# Mutating a helical minibinder against a Sphingomonas immunity protein

The surface covered by the binder was made up of loops, short stretches of strand and the edge of a helix, with aromatic side chains lying among acidic ones. It belongs to immunity protein 8 of a Sphingomonas polymorphic toxin system, possibly shown here as one domain.

Target: MQAELRSLFSSDVDDLRSHAPGEAFCVTLRALIGPSGLPGEESFDFEVCSPDWLAAEVERDVLVSGRFHLFMARFDYEAVERYVAKRVAQATGTDWAEVAAKLARWSRWEFED

Starting 80-residue binder: VDEFLAYGLSIAEILERYIFRKYRRGRISEELMEELLRELYGIVYDFYERLGRGDPEVSQEELFREFRERLRRIVRRLRA

Backbone model:
């Protein structure tokens, strides 16, 4: 069983390709991913953040988990899309539970917190 | 057909484990856990029966979409 990326979007940003935030940013993304050759998809959420955003967050909260975060100095949607596509292509297994567990290593799966 | 069932059962098993884990961690009561498990098993039974019977007005894709949405309602209750 192989994963397939159906869409990648943000509820907060209308056009991710043209999005150009400042040096401190954190963009929430949702990837809709389902099994190749079958209908349907599940959501896998993650945040793309800058080191400057993280520095401020740690200052406020003292300790911040890095889970479900990707970090880059400048927001570059195409680099994010390439990363997600790579992780989706690597997510293979005997059933969907195994595939989704691999995706959940880097993103928040809707059926598991 | 068998592919839809296998996929649906995998999701249901994942959700069953999630419900048990919430209970073991003290996040939901035993009463809520039992209620959600009964609902889950009923949803799975309906899905299995409707796939096997066939409905001339509802496609297998529609049945699967409905099944998944019912499971998502359980997830929303677990996270509320």
């Amino acid at each position: 069983m192989q994963a397939e990326l159906r869409s990648l979007f943000s509820s907060d940003v209308d056009d991710l390709r043209s999005h150009a935030p400042g040096e401190a940013f954190c963009v929430t993304l949702r990837a809709l991913i389902g099994p190749s050759g079958l209908p349907g998809e599940e959501s896998f959420d993650f945040e793309v953040c800058s080191p400057d955003w993280l520095a401020a967050e740690v200052e406020r909260d003292v300790l911040v988990s890095g889970r479900f975060h990707l970090f880059m100095a400048r927001f570059d949607y195409e680099a994010v899309e390439r990363y997600v596509a790579k992780r989706v292509a690597q997510a293979t297994g005997t059933d969907w539970a195994e595939v989704a567990a691999k995706l959940a290593r880097w993103s928040r799966w809707e059926f598991e917190d | 057909v068998d592919e839809f069932l296998a996929y649906g059962l995998s999701i249901a098993e994942i959700l069953e484990r999630y419900i048990f884990r919430k209970y073991r961690r003290g996040r939901i009561s035993e009463e809520l856990m039992e209620e959600l498990l009964r609902e889950l098993y009923g949803i799975v039974y309906d899905f299995y029966e409707r796939l096997g019977r066939g409905d001339p007005e509802v496609s297998q894709e529609e049945l699967f979409r409905e099944f998944r949405e019912r499971l998502r309602r359980i997830v929303r209750r677990l996270r509320a």

All structures and binding effects came from computation, not experiment. Each variant was made from, and compared with, the best design so far, called the reference. The first reference was the starting binder, which had no reliably modelled position on the target.

## Glu3→Arg, Tyr7→Phe, Arg21→Lys

These mutations lay in binder helix 1, where no contacts could yet be assigned. Judged against the reference, the variant's predicted hold was looser. Its placement remained uncertain, leaving the loss unexplained.

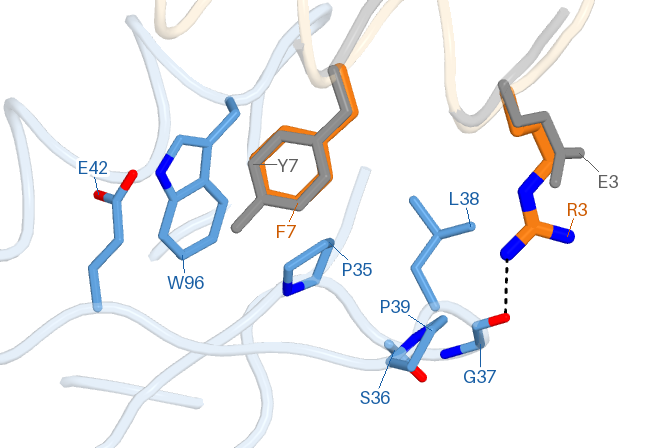
Tyr7→Phe and Glu3→Arg near target Pro35, Leu38 and Trp96, with old side chains gray, new ones orange and target residues blue. Only one of the repeated predictions is pictured each time, with dashes for its possible hydrogen bonds; the discussion ignores those that don't recur across predictions.

## Tyr18→Gln, Lys22→Tyr, Glu61→Ile

Two helix 1 residues and one in helix 3 changed, none with known partners. The mutations left predicted binding about as it was, and again no dependable complex emerged.

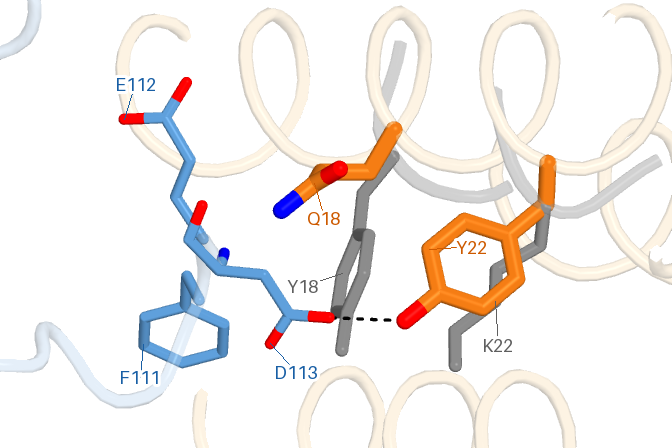
Tyr18→Gln and Lys22→Tyr beside target Phe111, Glu112 and Asp113.

## Arg21→Gln, Lys22→Arg, Leu71→Ala

Neighbours in helix 1 changed along with a helix 3 leucine, all without assigned contacts. Expected affinity stayed roughly put. Arg22 formed a salt bridge with target Asp113, which Gln21 grazed, while Ala71 found no lasting partner. The starting binder remained the reference.

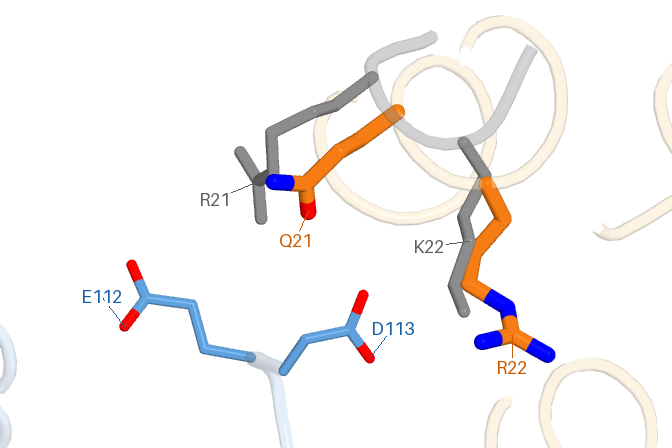
Lys22→Arg and Arg21→Gln near target Glu112 and Asp113.

## Arg68→Thr, Arg72→Lys, Arg79→His

Three helix 3 arginines, their partners still unknown, were replaced. The modelled grip was weaker than the reference's. Losing positive charge may have suited an acidic surface poorly, but there was no reliable placement to confirm this.

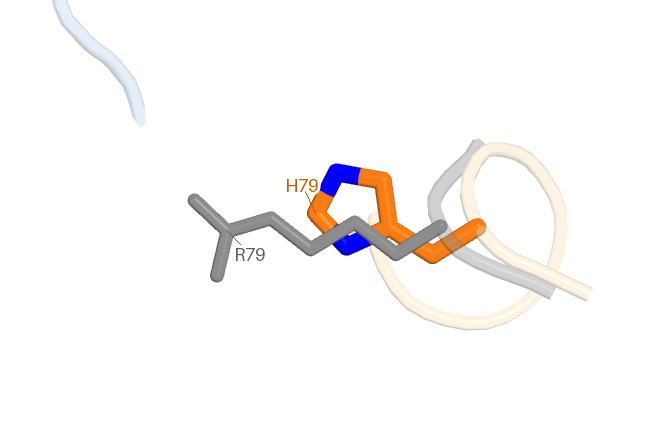
Arg79→His, with the old binder laid onto the new pose and no target residue close enough to draw.

## Arg21→Phe, Glu61→Asp, Leu71→Phe

Phenylalanines entered helices 1 and 3 and an acidic side chain was shortened, all at sites without established contacts. The mutations weakened predicted binding. The complex stayed too uncertain to show why.

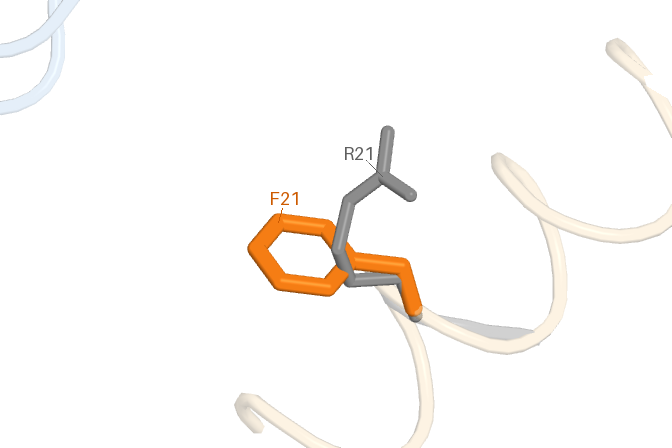
Arg21→Phe, with the old binder laid onto the new pose and no target residue within drawing range.

## Ile14→Val, Arg21→Glu, Phe64→Trp

Helix 1 received a smaller branched residue and a charge reversal, and helix 3 a larger ring; the old residues had no defined contacts. Expected affinity rose sharply, and this variant became the reference.

Val14 nestled against target Ala97 and Trp109, Trp64 lay on target Gly40 and Glu42, and Glu21 made no steady contact. A broad indole can cover the backbone exposed at a glycine, so both helices plausibly gained a seat, although no mutation could be credited alone.

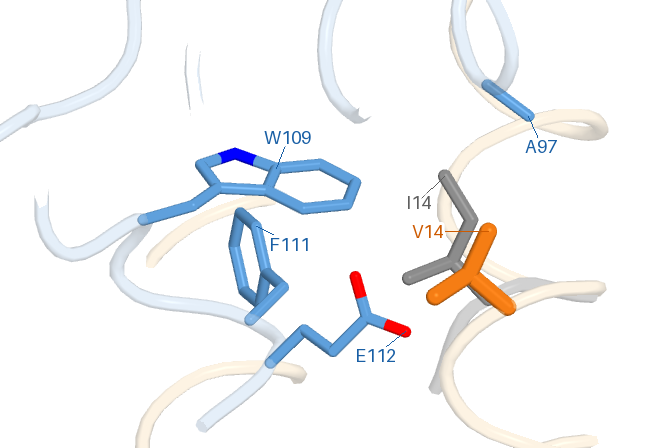
Ile14→Val among target Ala97, Trp109, Phe111 and Glu112.

## Ile11→Asn, Glu61→Leu, Arg72→Asn

Ile11 had packed against target Glu42, Trp96 and Phe111, and Glu61 against Pro39. Arg72 had touched target Phe111 and formed a salt bridge with Glu110, despite lying near Arg30. The variant's predicted hold was far looser. It lost its defined placement, perhaps because a polar amide now faced aromatic rings and a charge pair was gone.

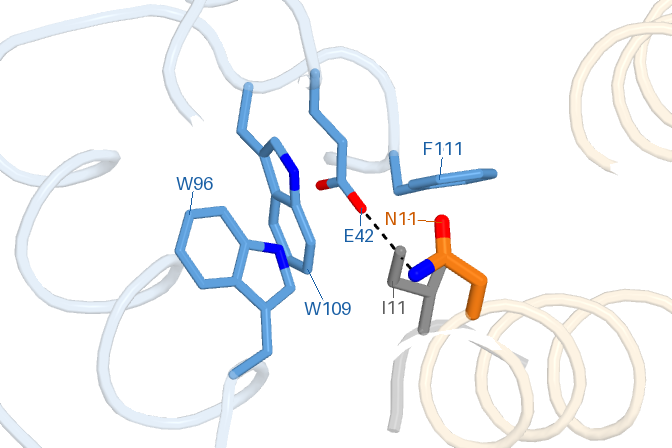
Ile11→Asn beside target Glu42, Trp96, Trp109 and Phe111.

## Glu61→Lys, Leu71→Gly, Arg72→Gln

In helix 3, Glu61 had touched target Pro39, Leu71 had touched Phe111, and Arg72 had paired with Glu110. The mutations greatly weakened computed binding, and no reliable complex remained. Glycine offers no side chain for packing and tends to destabilize helices, while glutamine cannot form a salt bridge; either could have contributed.

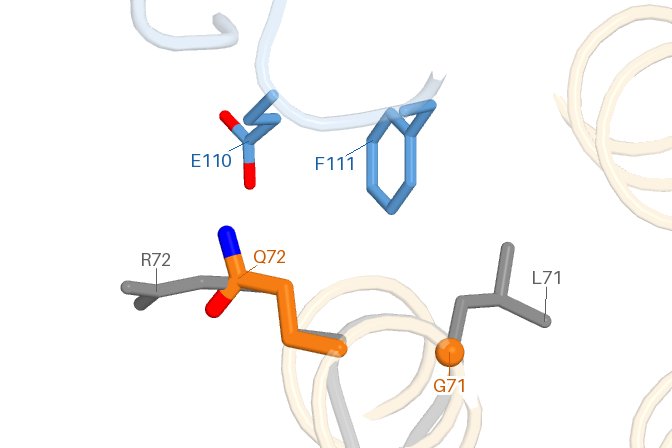
Arg72→Gln and Leu71→Gly near target Glu110 and Phe111, with the variant laid onto the earlier design's pose.

## Ile11→Asn, Glu61→Phe, Arg68→Asn

Ile11 had met the target's aromatic rings, Glu61 its Pro39, and Arg68 had formed a salt bridge with its Glu110. Predicted affinity fell steeply, and the placement became uncertain. As with the earlier Asn11 variant, nonpolar packing and a charge pair were removed together, so their effects could not be separated.

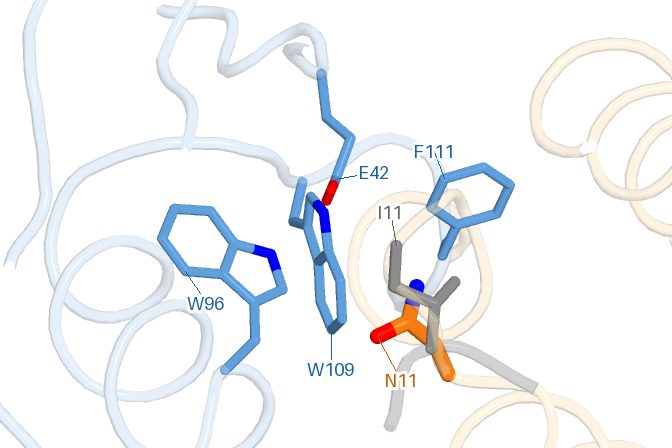
Ile11→Asn near target Trp96 and Phe111, with the variant laid onto the earlier design's pose.

## Ser10→Gly, Ile11→Val, Glu61→Gln

Ser10 had hydrogen-bonded to the backbone of target Ala97, Ile11 had reached Glu42, Trp96 and Phe111, and Glu61 had rested on Pro39. The modelled hold was neither clearly firmer nor looser, so the reference stood. Gly10 lost contact and Val11 kept only Phe111, but Gln61 hydrogen-bonded to target Glu41 and the Gly40 backbone, possibly offsetting those losses.

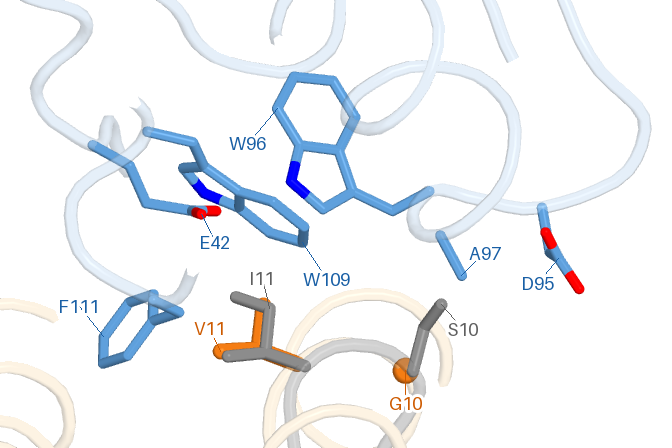
Ile11→Val and Ser10→Gly near target Trp96, Ala97 and Phe111.

## Val14→Leu, Trp64→Lys, Leu71→Phe

Val14 had contacted target Ala97 and Trp109, Trp64 had covered Gly40 and Glu42, and Leu71 had met Phe111. The mutations severely weakened predicted binding, leaving no trustworthy placement. Larger residues at 14 and 71 may have crowded the interface, and lysine lacked tryptophan's flat face.

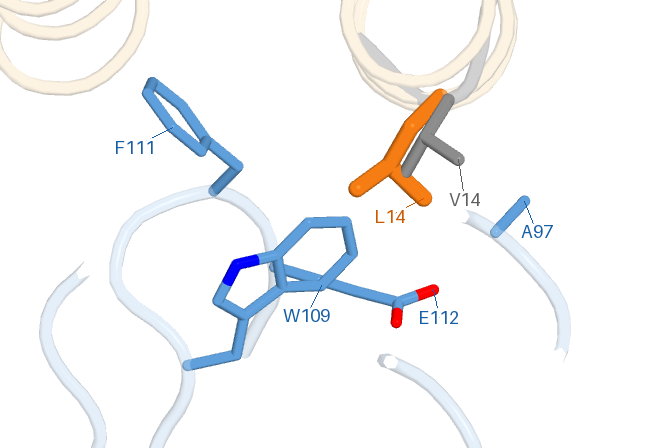
Val14→Leu near target Ala97 and Trp109, with the variant laid onto the earlier design's pose.

## Glu3→Val, Glu61→Ser, Arg72→Ile

Glu3 and Glu61 had rested on target Leu38 and Pro39 respectively, and Arg72 on Glu110 and Phe111. Expected affinity dropped sharply, and the binder could not be placed reliably. Isoleucine could not pair with Glu110, again suggesting a role for Arg72.

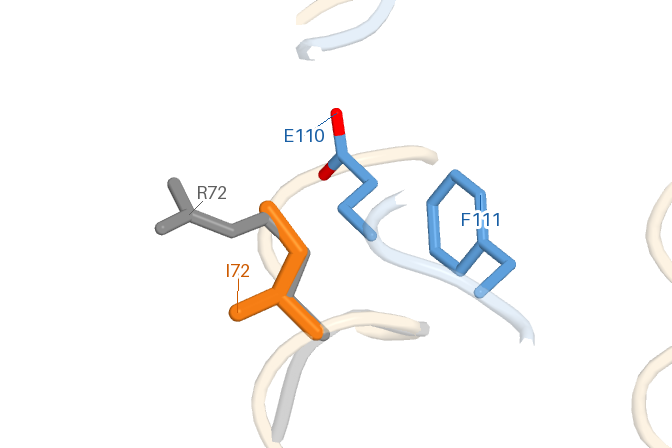
Arg72→Ile near target Glu110 and Phe111, with the variant laid onto the earlier design's pose.

## Glu3→Pro, Leu15→Ile, Leu71→Ala

Glu3 had touched target Leu38 and Leu71 had touched Phe111, whereas Leu15 had no steady partner. The predicted hold was far firmer, making this variant the reference.

Pro3, near the helix start where proline is tolerated, kept the Leu38 contact. Ile15 joined Ala71 on target Phe111. Binder Tyr18 gained a hydrogen bond to the Phe111 backbone and packing on Glu112, and Lys22 paired with Asp113, although Val14 left Ala97 and Val75 left Phe111. Reshaping around Phe111 may have seated helix 1 better. Ala71 had brought no gain in an earlier combination, so any benefit probably depended on context.

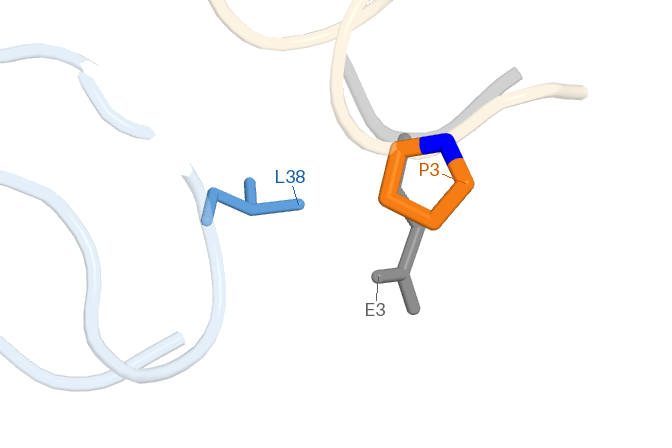
Glu3→Pro beside target Leu38.

## Glu13→Ser, Tyr18→Ser, Glu69→Arg

Neither glutamate had a steady contact, but Tyr18 had lain along target Phe111, Glu112 and Asp113, with backbone hydrogen bonds. Computed binding was left much as it was, and the reference was kept. Ser18 held only Asp113, Lys22 lost its salt bridge, and Ser13 and Arg69 stayed free. Binder Val14 and Val75 regained target Ala97 and Phe111 respectively, perhaps compensating.

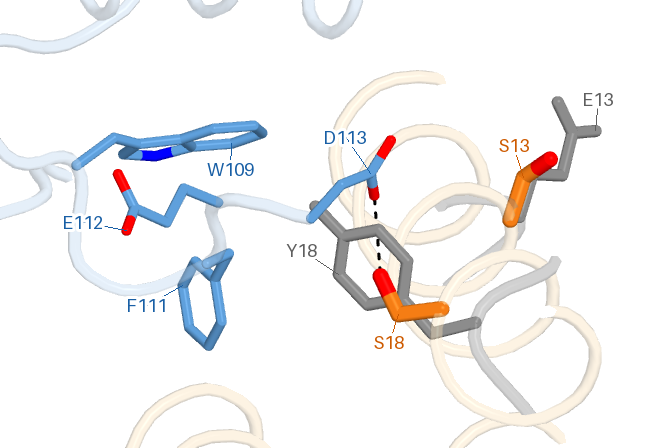
Tyr18→Ser and Glu13→Ser, with target Trp109, Phe111, Glu112 and Asp113.

## Ser10→Leu, Val14→Ala, Arg72→Lys

Ser10 had bonded to the backbone of target Ala97, Val14 had touched Trp109, and Arg72 had paired with Glu110. Predicted affinity decreased greatly.

Leu10 packed on target Met1, Pro35 and Trp96, and Ala14 met Ala97 instead of Trp109. Lys72 kept its packing but made no salt bridge. Binder Pro3 shifted from target Leu38 to Pro39, Tyr7 moved to Gly34 and Leu38, and both Tyr7 and Ile11 lost Trp96. The bulky leucine may have pushed helix 1 away from its aromatic support.

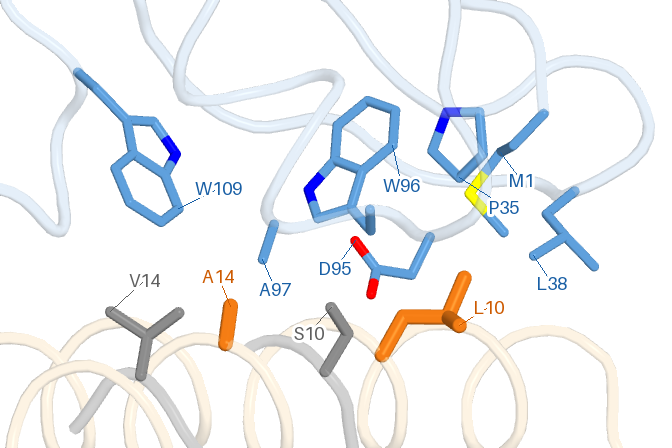
Ser10→Leu and Val14→Ala near target Pro35, Trp96, Ala97 and Trp109.

## Gly8→Ala, Phe20→Arg, Glu61→Asn

Gly8 and Phe20 in helix 1 had no lasting target contacts, while Glu61 had leaned on target Pro39. The modelled hold was firmer, and the variant became the reference.

Asn61 hydrogen-bonded to the backbone of target Gly40, as Gln61 had, suggesting that a neutral amide suited this acidic loop. Ala8 and Arg20 stayed off the target, though they may have helped by stabilizing the helix and removing an exposed ring.

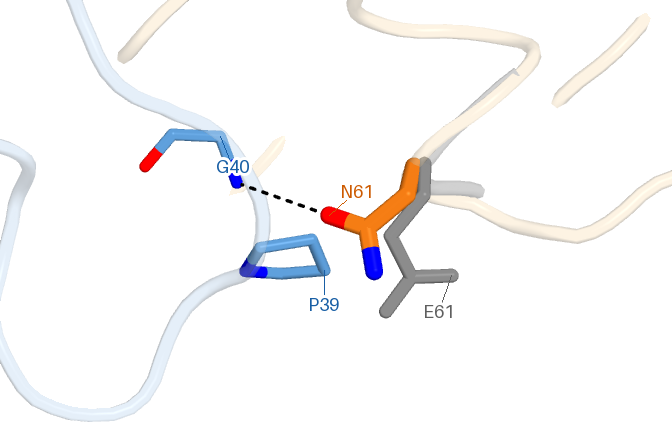
Glu61→Asn beside target Pro39 and Gly40.

## Glu13→Ser, Glu31→Ala, Glu69→Arg

Glu13 had sat near the like charge of target Asp95; Glu31 in helix 2 and Glu69 in helix 3 had no steady partners. The mutations left predicted binding essentially unchanged. None of the new residues engaged the target, and the repulsion removed was probably minor.

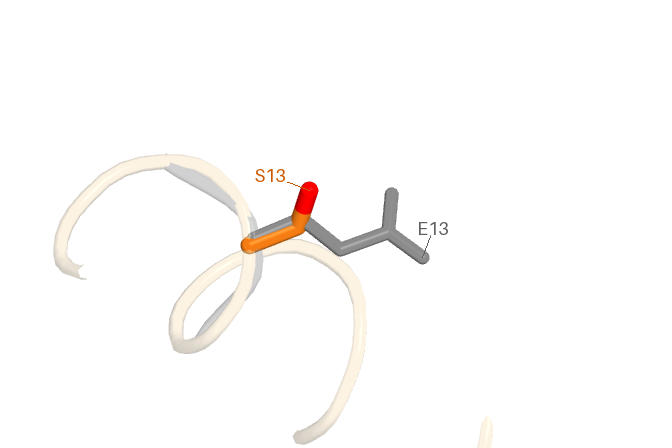
Glu13→Ser, with no target residue close enough to draw.

## What the predictions favored

The best design was the Gly8→Ala, Phe20→Arg, Glu61→Asn variant, which also carried Glu3→Pro, Ile14→Val, Leu15→Ile, Arg21→Glu, Phe64→Trp and Leu71→Ala. Its interface was confidently modelled and its predicted binding far exceeded that of the start.

Final binder: VDPFLAYALSIAEVIERYIREKYRRGRISEELMEELLRELYGIVYDFYERLGRGDPEVSQNELWREFRERARRIVRRLRA

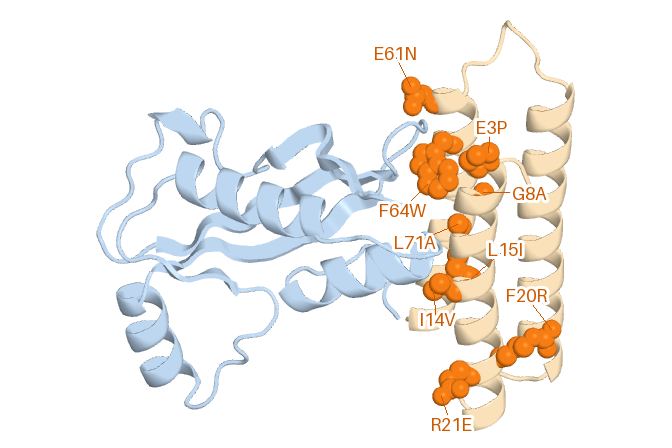
The final complex, with the target pale blue, the binder pale orange and side chains differing from the start as orange spheres.

The predictions favored compact nonpolar residues against target Trp96, Trp109 and Phe111: binder Ile11, Val14, Ile15 and Ala71, with a small Ser10 bonding to the Ala97 backbone. Target Pro35 to Glu42 was covered by the rings of binder Pro3, Phe4, Tyr7 and Trp64, with an amide at 61 bonding to Gly40. The target's acidic residues suited basic partners: binder Arg68 for Glu41 and Glu110, Arg72 for Glu110, and Lys22 for Asp113. Binder Arg79 and Tyr18 added backbone hydrogen bonds along the same tail, though Tyr18 appeared replaceable.

Since mutations always came in groups, the warnings are inferences. The predictions disfavored variants with asparagine at 11, leucine at 10, leucine or alanine at 14, lysine at 64, phenylalanine or glycine at 71, or any tested replacement of Arg68 or Arg72.